The helical face of this target, a HEPN domain-containing protein from Cyanophyceae, poses a problem of mixed chemistry. Leucine and isoleucine side chains lie among acids, arginines and glutamines, so a binder has to cover the nonpolar patches while finding partners for the polar groups beside them. The binder here is a nanobody (VHH) of 114 residues. All structures and outcomes below come from a structure prediction model, not from measurement, and real binding may differ.

Target sequence: MTDDQKNLLEKARESLAAAELLFSHGYFSTAASRAYYAMFYIASAFVEGDGQSFSSHAAIISTFGRDFANRDRVPRHLHRYLLDAQTIRHQADYAPISNLSPELTRSLLQQAQEFIRPLARITPL

Starting nanobody: QVQLVETGGGLVQPGGSLRLSCTASGFTLSTGIITWYRQAPGKQRELVAVIMSGSDTTNYTDSVRGRFTISRDNTKNMVYLQMNSLKPEDTAVYYCNVYNNSSWGQGTQVTVSS

Here is the predicted structure of the unmutated complex.
């Protein structure tokens, strides 16, 4: 595991912890954004492990789907988790809305927790 | 453009059950975040249940948790809301939608009355 992968995993863990804290205080839009980044950093670590690097979120997400989920290198549903998260994060970050629903945000947080937990075992310290 | 059709509403007694169905034309429901909302007379439309696109991850508003179940059948391109232990407070028009879709179906009326 490269130093860049280790840094991405740490960013993922920190983002999830932040998302959980924000959710418990009712900051649902910000919690959703952090949950997205938790999953995104893990997907980035997998793409980095194949020796690829992209500046675009869309390129990383599509590469994760094509080269990992569709090839059964990770559970197939993880790509959809990331796609759902991207949709929700985009609205949370850019729309002038007062709040996301707690139900939708809770669902995304649960998906982020499932996303990180099995994959964190692949990258020991 | 996504077009949603809600069915399965009706009149039931308190404690009864109904299963609502959601179908869509021009959209594969398994790839969307699907929500059920309800609107009672004089009230704002409120979220009832959500099912995420990538799994069976579901969540519910507190007033229906444990009584309502959202589910998806990808072979039929359908989403369901199973409503058990119905109460008069559940009386509303129920709508399904895809997250971020601005078009609404006609909804289906659920009336819980003795």

Residues are numbered sequentially along each chain, with no antibody numbering scheme. In the starting model, the nanobody's CDR2 reaches from target Y81 and D84 to target S107, Q110 and Q111. Binder I33 in CDR1 lies against target D84 and I88, CDR3 covers target T87, I88, Q91 and L104, and framework residues meet target E103. Every substitution is made in the binder, and each trial is compared with the parent sequence, meaning the best design up to that point.

Trial 1 makes the substitution N59→H in CDR2 and ranks far lower. In the parent, the asparagine rests against target E103 and R106 and hydrogen-bonds to target S107 and Q110. With histidine, the model cannot place the nanobody reliably. The ring is also polar, but it probably cannot reproduce the geometry of the smaller amide.

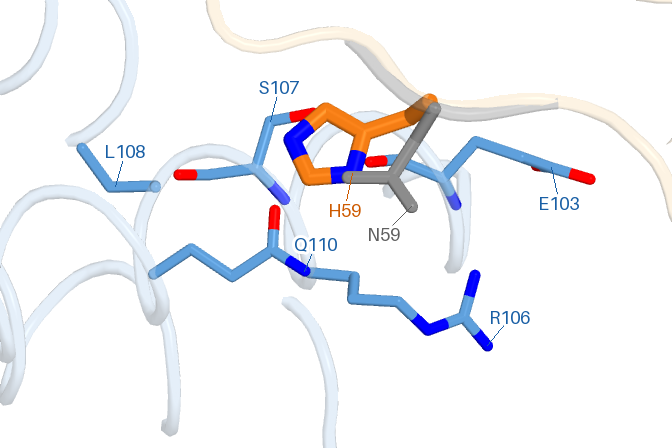
N59→H overlaid on the parent's pose near target E103, R106, S107 and Q110, with the old side chain gray, the new one orange and target residues blue. The close-ups each come from a single predicted structure, whose polar contacts are dashed; the text goes by what most predictions agree on, which may be fewer bonds.

Trial 2 pairs S53→R with G54→Q, both in CDR2, and is predicted to be very harmful. Binder S53 hydrogen-bonds to target D84 through both side chain and backbone, while G54 only grazes target R80, Y81 and D84. The variant has no dependable docking arrangement. Two long side chains may crowd this turn, though their effects cannot be separated here.

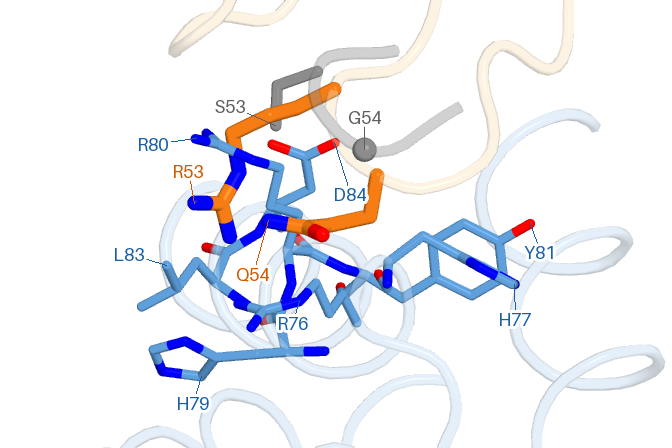
S53→R and G54→Q overlaid on the parent's pose near target R80, Y81 and D84.

Trial 3 combines N59→L in CDR2 with N100→D in CDR3, and is far inferior by the score. Leucine cannot make the asparagine's side-chain hydrogen bonds to target S107 and Q110. Aspartate puts a charge where binder N100 offered a neutral amide to target Q91. Either could explain why the modelled complex becomes uncertain.

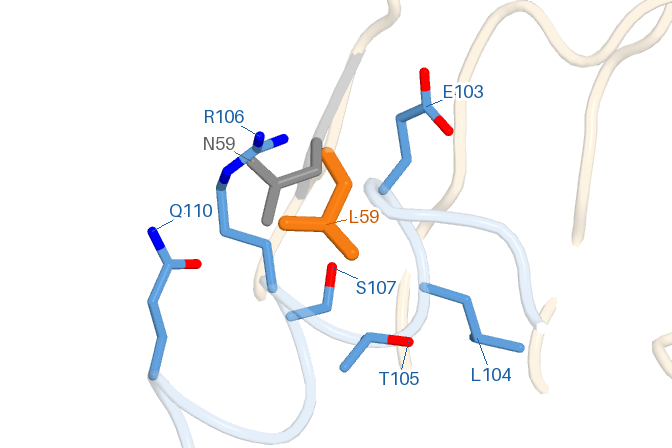
N59→L overlaid on the parent's pose near target E103, R106, S107 and Q110.

In trial 4, G54→V is predicted to be strongly deleterious. The glycine has little contact with target R80, Y81 and D84, yet valine leaves the model without a credible placement. The turn may need backbone angles that favor glycine, or it may lack room for a side chain.

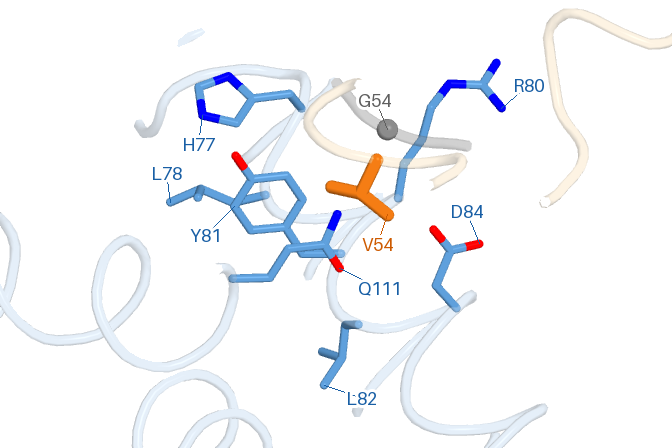
G54→V overlaid on the parent's pose near target R80, Y81 and D84.

Trial 5 tests T58→L in CDR2, which ranks much lower. The threonine only brushes target S107 and Q110, so its contacts do not explain why the variant fails to dock convincingly. Threonine branches at its beta carbon and suits extended strands, so it may help hold binder T57 and N59 in place.

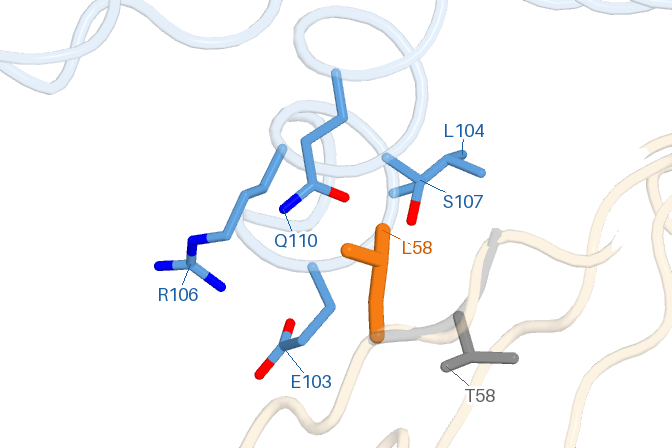
T58→L overlaid on the parent's pose near target R106, S107 and Q110.

With G54→A, trial 6 is far inferior by the score. Even a single methyl group near target R80, Y81 and D84 makes the docking unreliable. Taken with valine, this suggests that the position needs glycine's flexibility or its lack of bulk.

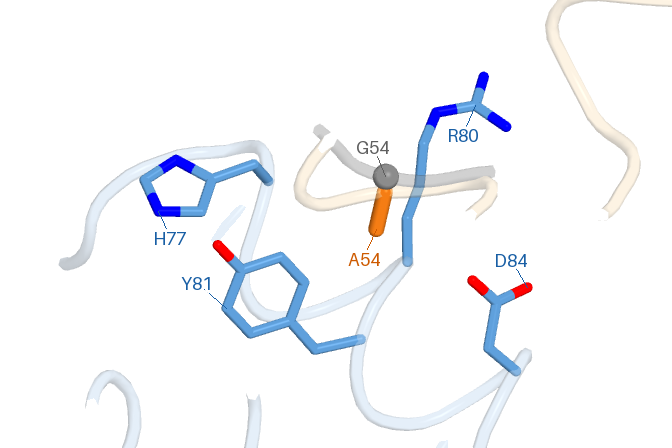
G54→A overlaid on the parent's pose near target H77, R80, Y81 and D84.

Trial 7 brings together T31→R in CDR1 and S55→G in CDR2, and the pair is predicted to be beneficial. Where T31 scarcely reached target R80, R31 makes a backbone hydrogen bond to it. G55 gives up the serine's hydrogen bond and packing with target Y81, staying only lightly in touch with target H77 and Y81. Elsewhere, the backbone of binder G54 gains a hydrogen bond to target Q111, and binder Y99 gains packing on target L100. The loops may be settling into a better fit, but neither substitution can be credited alone. Both are carried forward in the new parent sequence.

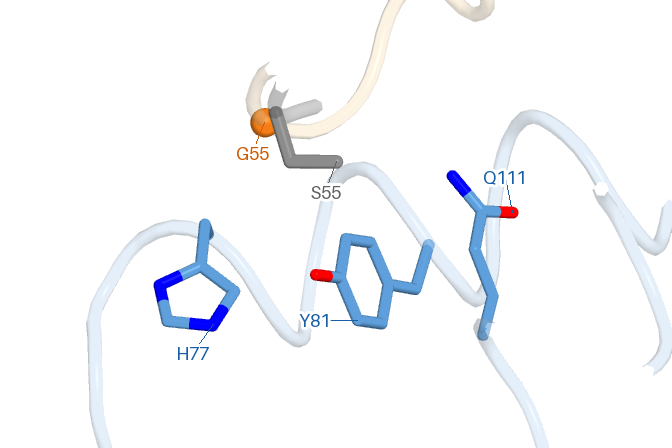
S55→G with target H77, Y81 and Q111.

Trial 8 introduces I34→M in CDR1 and is predicted to be neutral. Neither side chain keeps contact with the target, as expected for a position that usually faces the nanobody's core. Binder D56 gains a hydrogen bond and packing with target Y81, while binder R31 and S53 lose their hydrogen bonds to target R80, and binder M52 leaves target L104. These shifts appear to cancel, and the parent keeps I34.

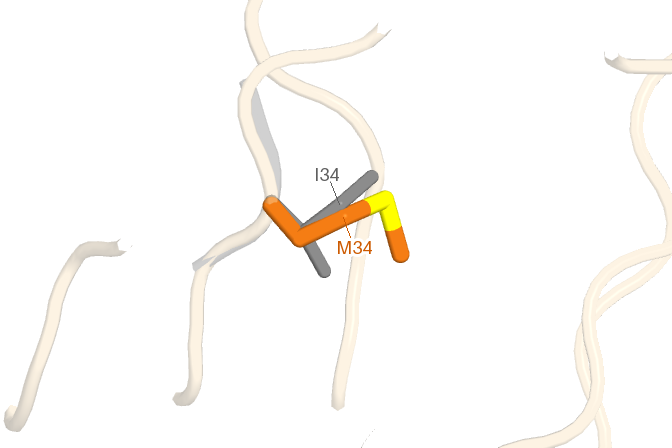
I34→M, with no target residue close enough to be drawn.

Trial 9, S53→D, ranks far lower. In the current parent, the serine hydrogen-bonds to target R80 as well as D84. Aspartate might pair with the arginine, but it cannot donate a side-chain hydrogen bond to D84 and is likely to repel it. The model finds no trustworthy complex.

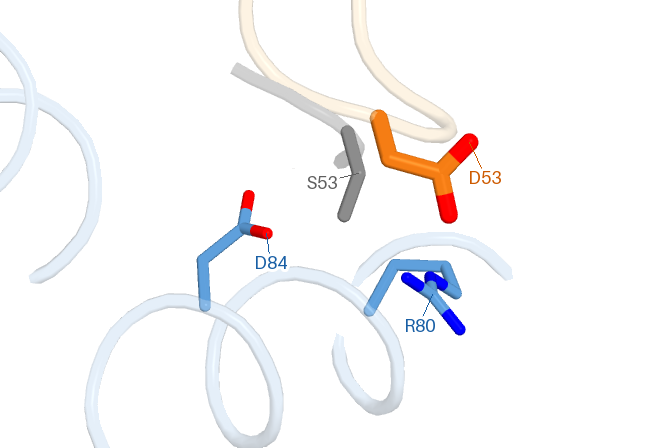
S53→D overlaid on the parent's pose near target R80 and D84.

The substitution in trial 10, T58→S, is inferior by the score. Serine skims target S107 and Q110 just as threonine does, so the contacts offer no explanation. Keeping the hydroxyl while removing the branch costs less than leucine did, but the drop again suggests that threonine supports the strand.

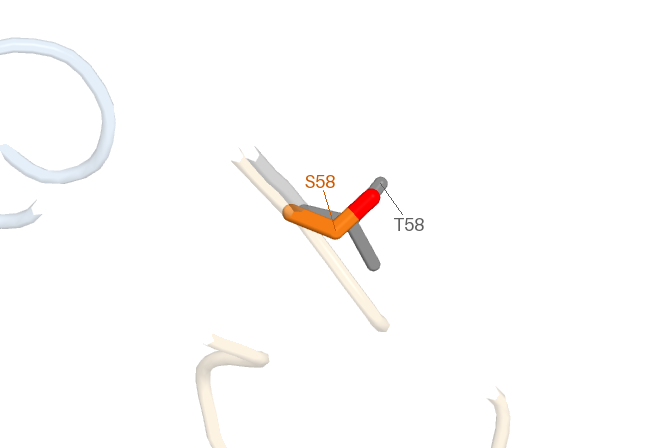
T58→S, with no target residue near enough to appear.

Trial 11 joins M52→L in CDR2 with Y99→L in CDR3 and is predicted to be harmful. L52 keeps the methionine's packing on target D84, S107 and Q111 but misses target L104. L99 still covers target T87, I88, Q91 and L104 but no longer reaches target L100. Binder I33 gains packing on target T87, and binder N100 gains a hydrogen bond to that residue's backbone. These gains seem not to repay the lost cover on the target's leucines, though the cost cannot be assigned to either substitution.

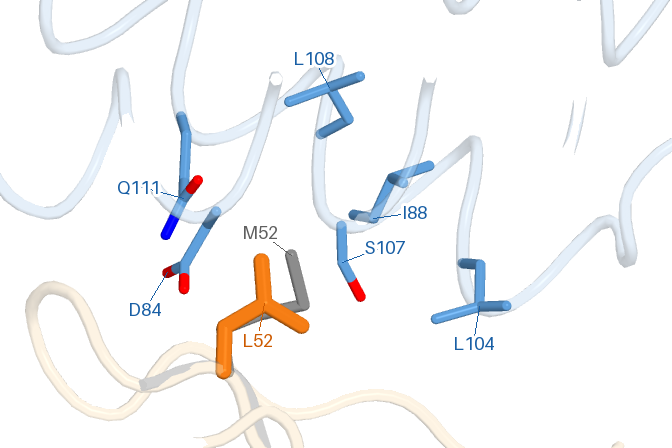
M52→L with target D84, I88, L104, S107, L108 and Q111.

For trial 12, T58→D is predicted to be strongly deleterious. The threonine's marginal contact with target S107 and Q110 gives way to an unresolved docking position. Like leucine and serine, aspartate lacks the beta branch, and it is also a poor strand former, which fits a structural role for T58.

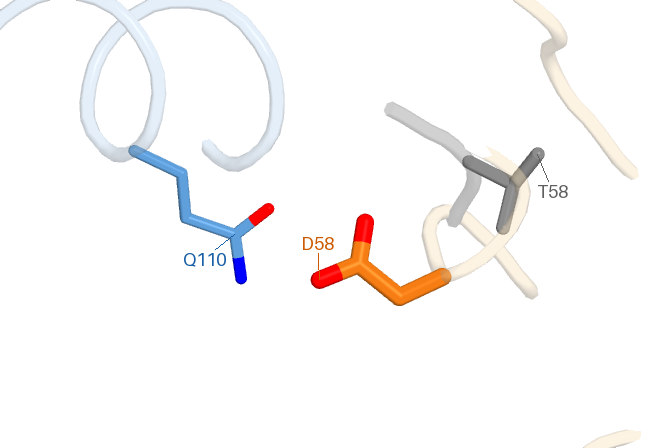
T58→D overlaid on the parent's pose near target Q110.

Trial 13 makes N59→Y and ranks much lower. A large ring replaces the amide that bridges target S107 and Q110, and the model loses confidence in the complex. Histidine and tyrosine can both hydrogen-bond, so this spot probably requires the asparagine's size and shape as well as its polarity.

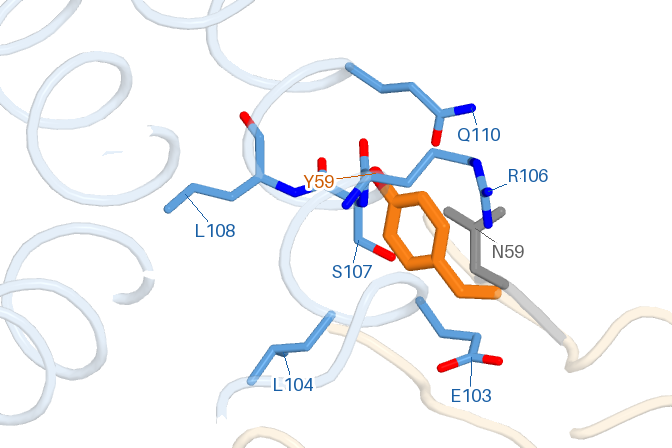
N59→Y overlaid on the parent's pose near target E103, R106, S107 and Q110.

In trial 14, I33→L in CDR1 is far inferior by the score. The isoleucine sits against target D84 and I88, whereas the leucine variant has no reliable placement. The two side chains are isomers with similar hydrophobicity, so the position of the branch probably matters, for packing or for the local backbone.

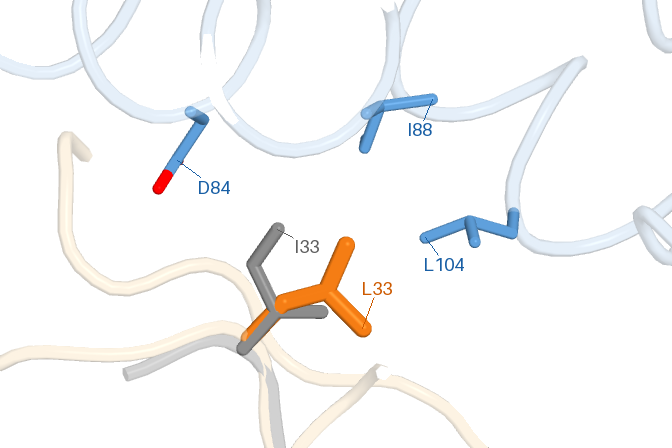
I33→L overlaid on the parent's pose near target D84, I88 and L104.

Trial 15 tests S53→Y, which is predicted to be very harmful. Tyrosine retains a hydroxyl but holds it much farther from the backbone, probably too far to replace the serine's bonds to target R80 and D84. No convincing complex emerges.

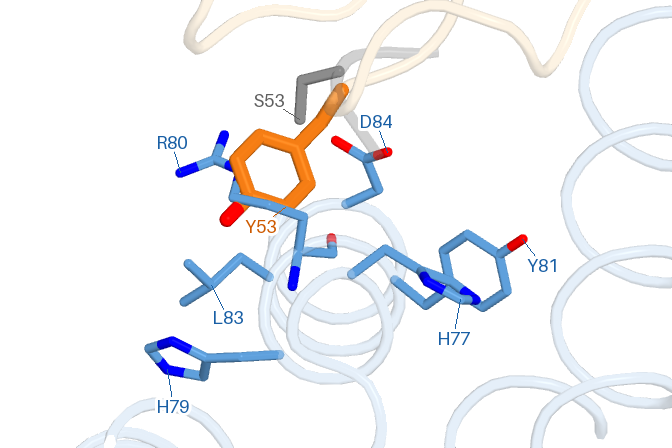
S53→Y overlaid on the parent's pose near target R80, Y81, L83 and D84.

Trial 16 combines I33→F with S53→E and ranks far lower, leaving the docking uncertain. Phenylalanine adds bulk where isoleucine meets target D84 and I88, and glutamate brings a negative charge to the serine's place beside target D84. Either may be enough, since both positions have already proved sensitive to other substitutions.

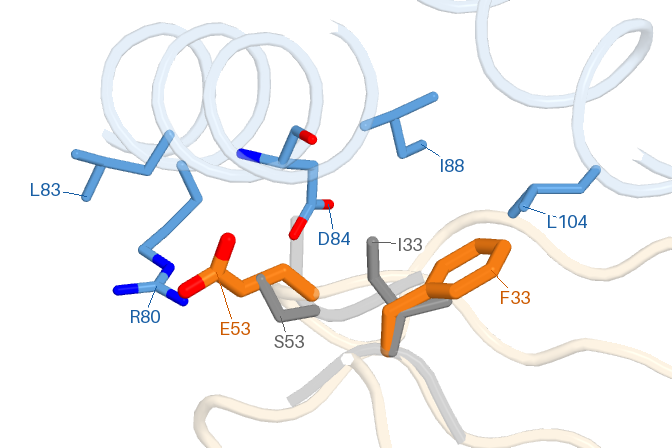
I33→F and S53→E overlaid on the parent's pose near target R80, D84 and I88.

Trial 17 introduces L29→F in CDR1 and is superior by the score. Neither residue has lasting contact with the target, but other contacts move. Binder R31 gains packing on target L83, binder D56 packs against target Y81, and binder Y99 forms a hydrogen bond to the backbone of target I88. The backbone hydrogen bonds from binder R31 to target R80, and from binder G54 to target D84 and Q111, disappear. The larger ring may repack the base of CDR1 and so adjust how the loops meet the helices. F29 is carried forward.

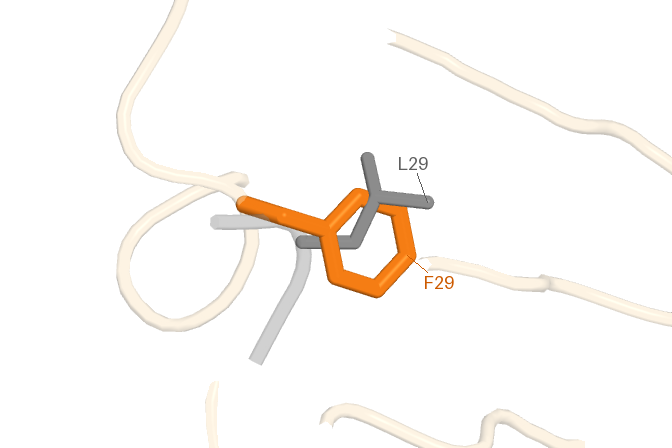
L29→F, with no target residue within drawing range.

The best design overall therefore carries L29→F, T31→R and S55→G. It ranks far higher than the starting nanobody, and its interface is predicted with confidence.

Final nanobody: QVQLVETGGGLVQPGGSLRLSCTASGFTFSRGIITWYRQAPGKQRELVAVIMSGGDTTNYTDSVRGRFTISRDNTKNMVYLQMNSLKPEDTAVYYCNVYNNSSWGQGTQVTVSS

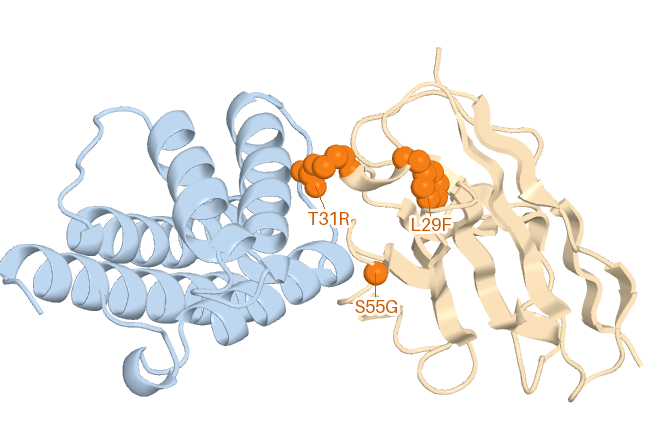
The whole final complex, with the target pale blue, the binder pale orange and the side chains that differ from the start as orange spheres.

On this target, the predictions favor small, closely fitted polar groups around a nonpolar center. Target D84 takes hydrogen bonds from binder S53 and, in the final model, a salt bridge from binder R31, while the backbone of binder S30 bonds to target R80. Target S107 and Q110 are well served by the compact amide of binder N59. Binder T57 and N100 provide neutral hydrogen-bonding partners for target Q111 and Q91, respectively. Between these polar anchors, target I88, L100 and L104 are covered by the beta-branched I33 and V50, the flexible M52 and the aromatic Y99 of the binder.

The predictions also favor particular binder residues that make little or no contact: glycine at 54, threonine at 58 and phenylalanine at 29, probably for the shape they give the loops. Arginine at 31 and glycine at 55 are supported only as a pair. The changes to avoid are acidic or bulky side chains at 53, any side chain at 54, rings at 59, loss of the beta branch at 33 or 58, and leucines at 52 and 99 together.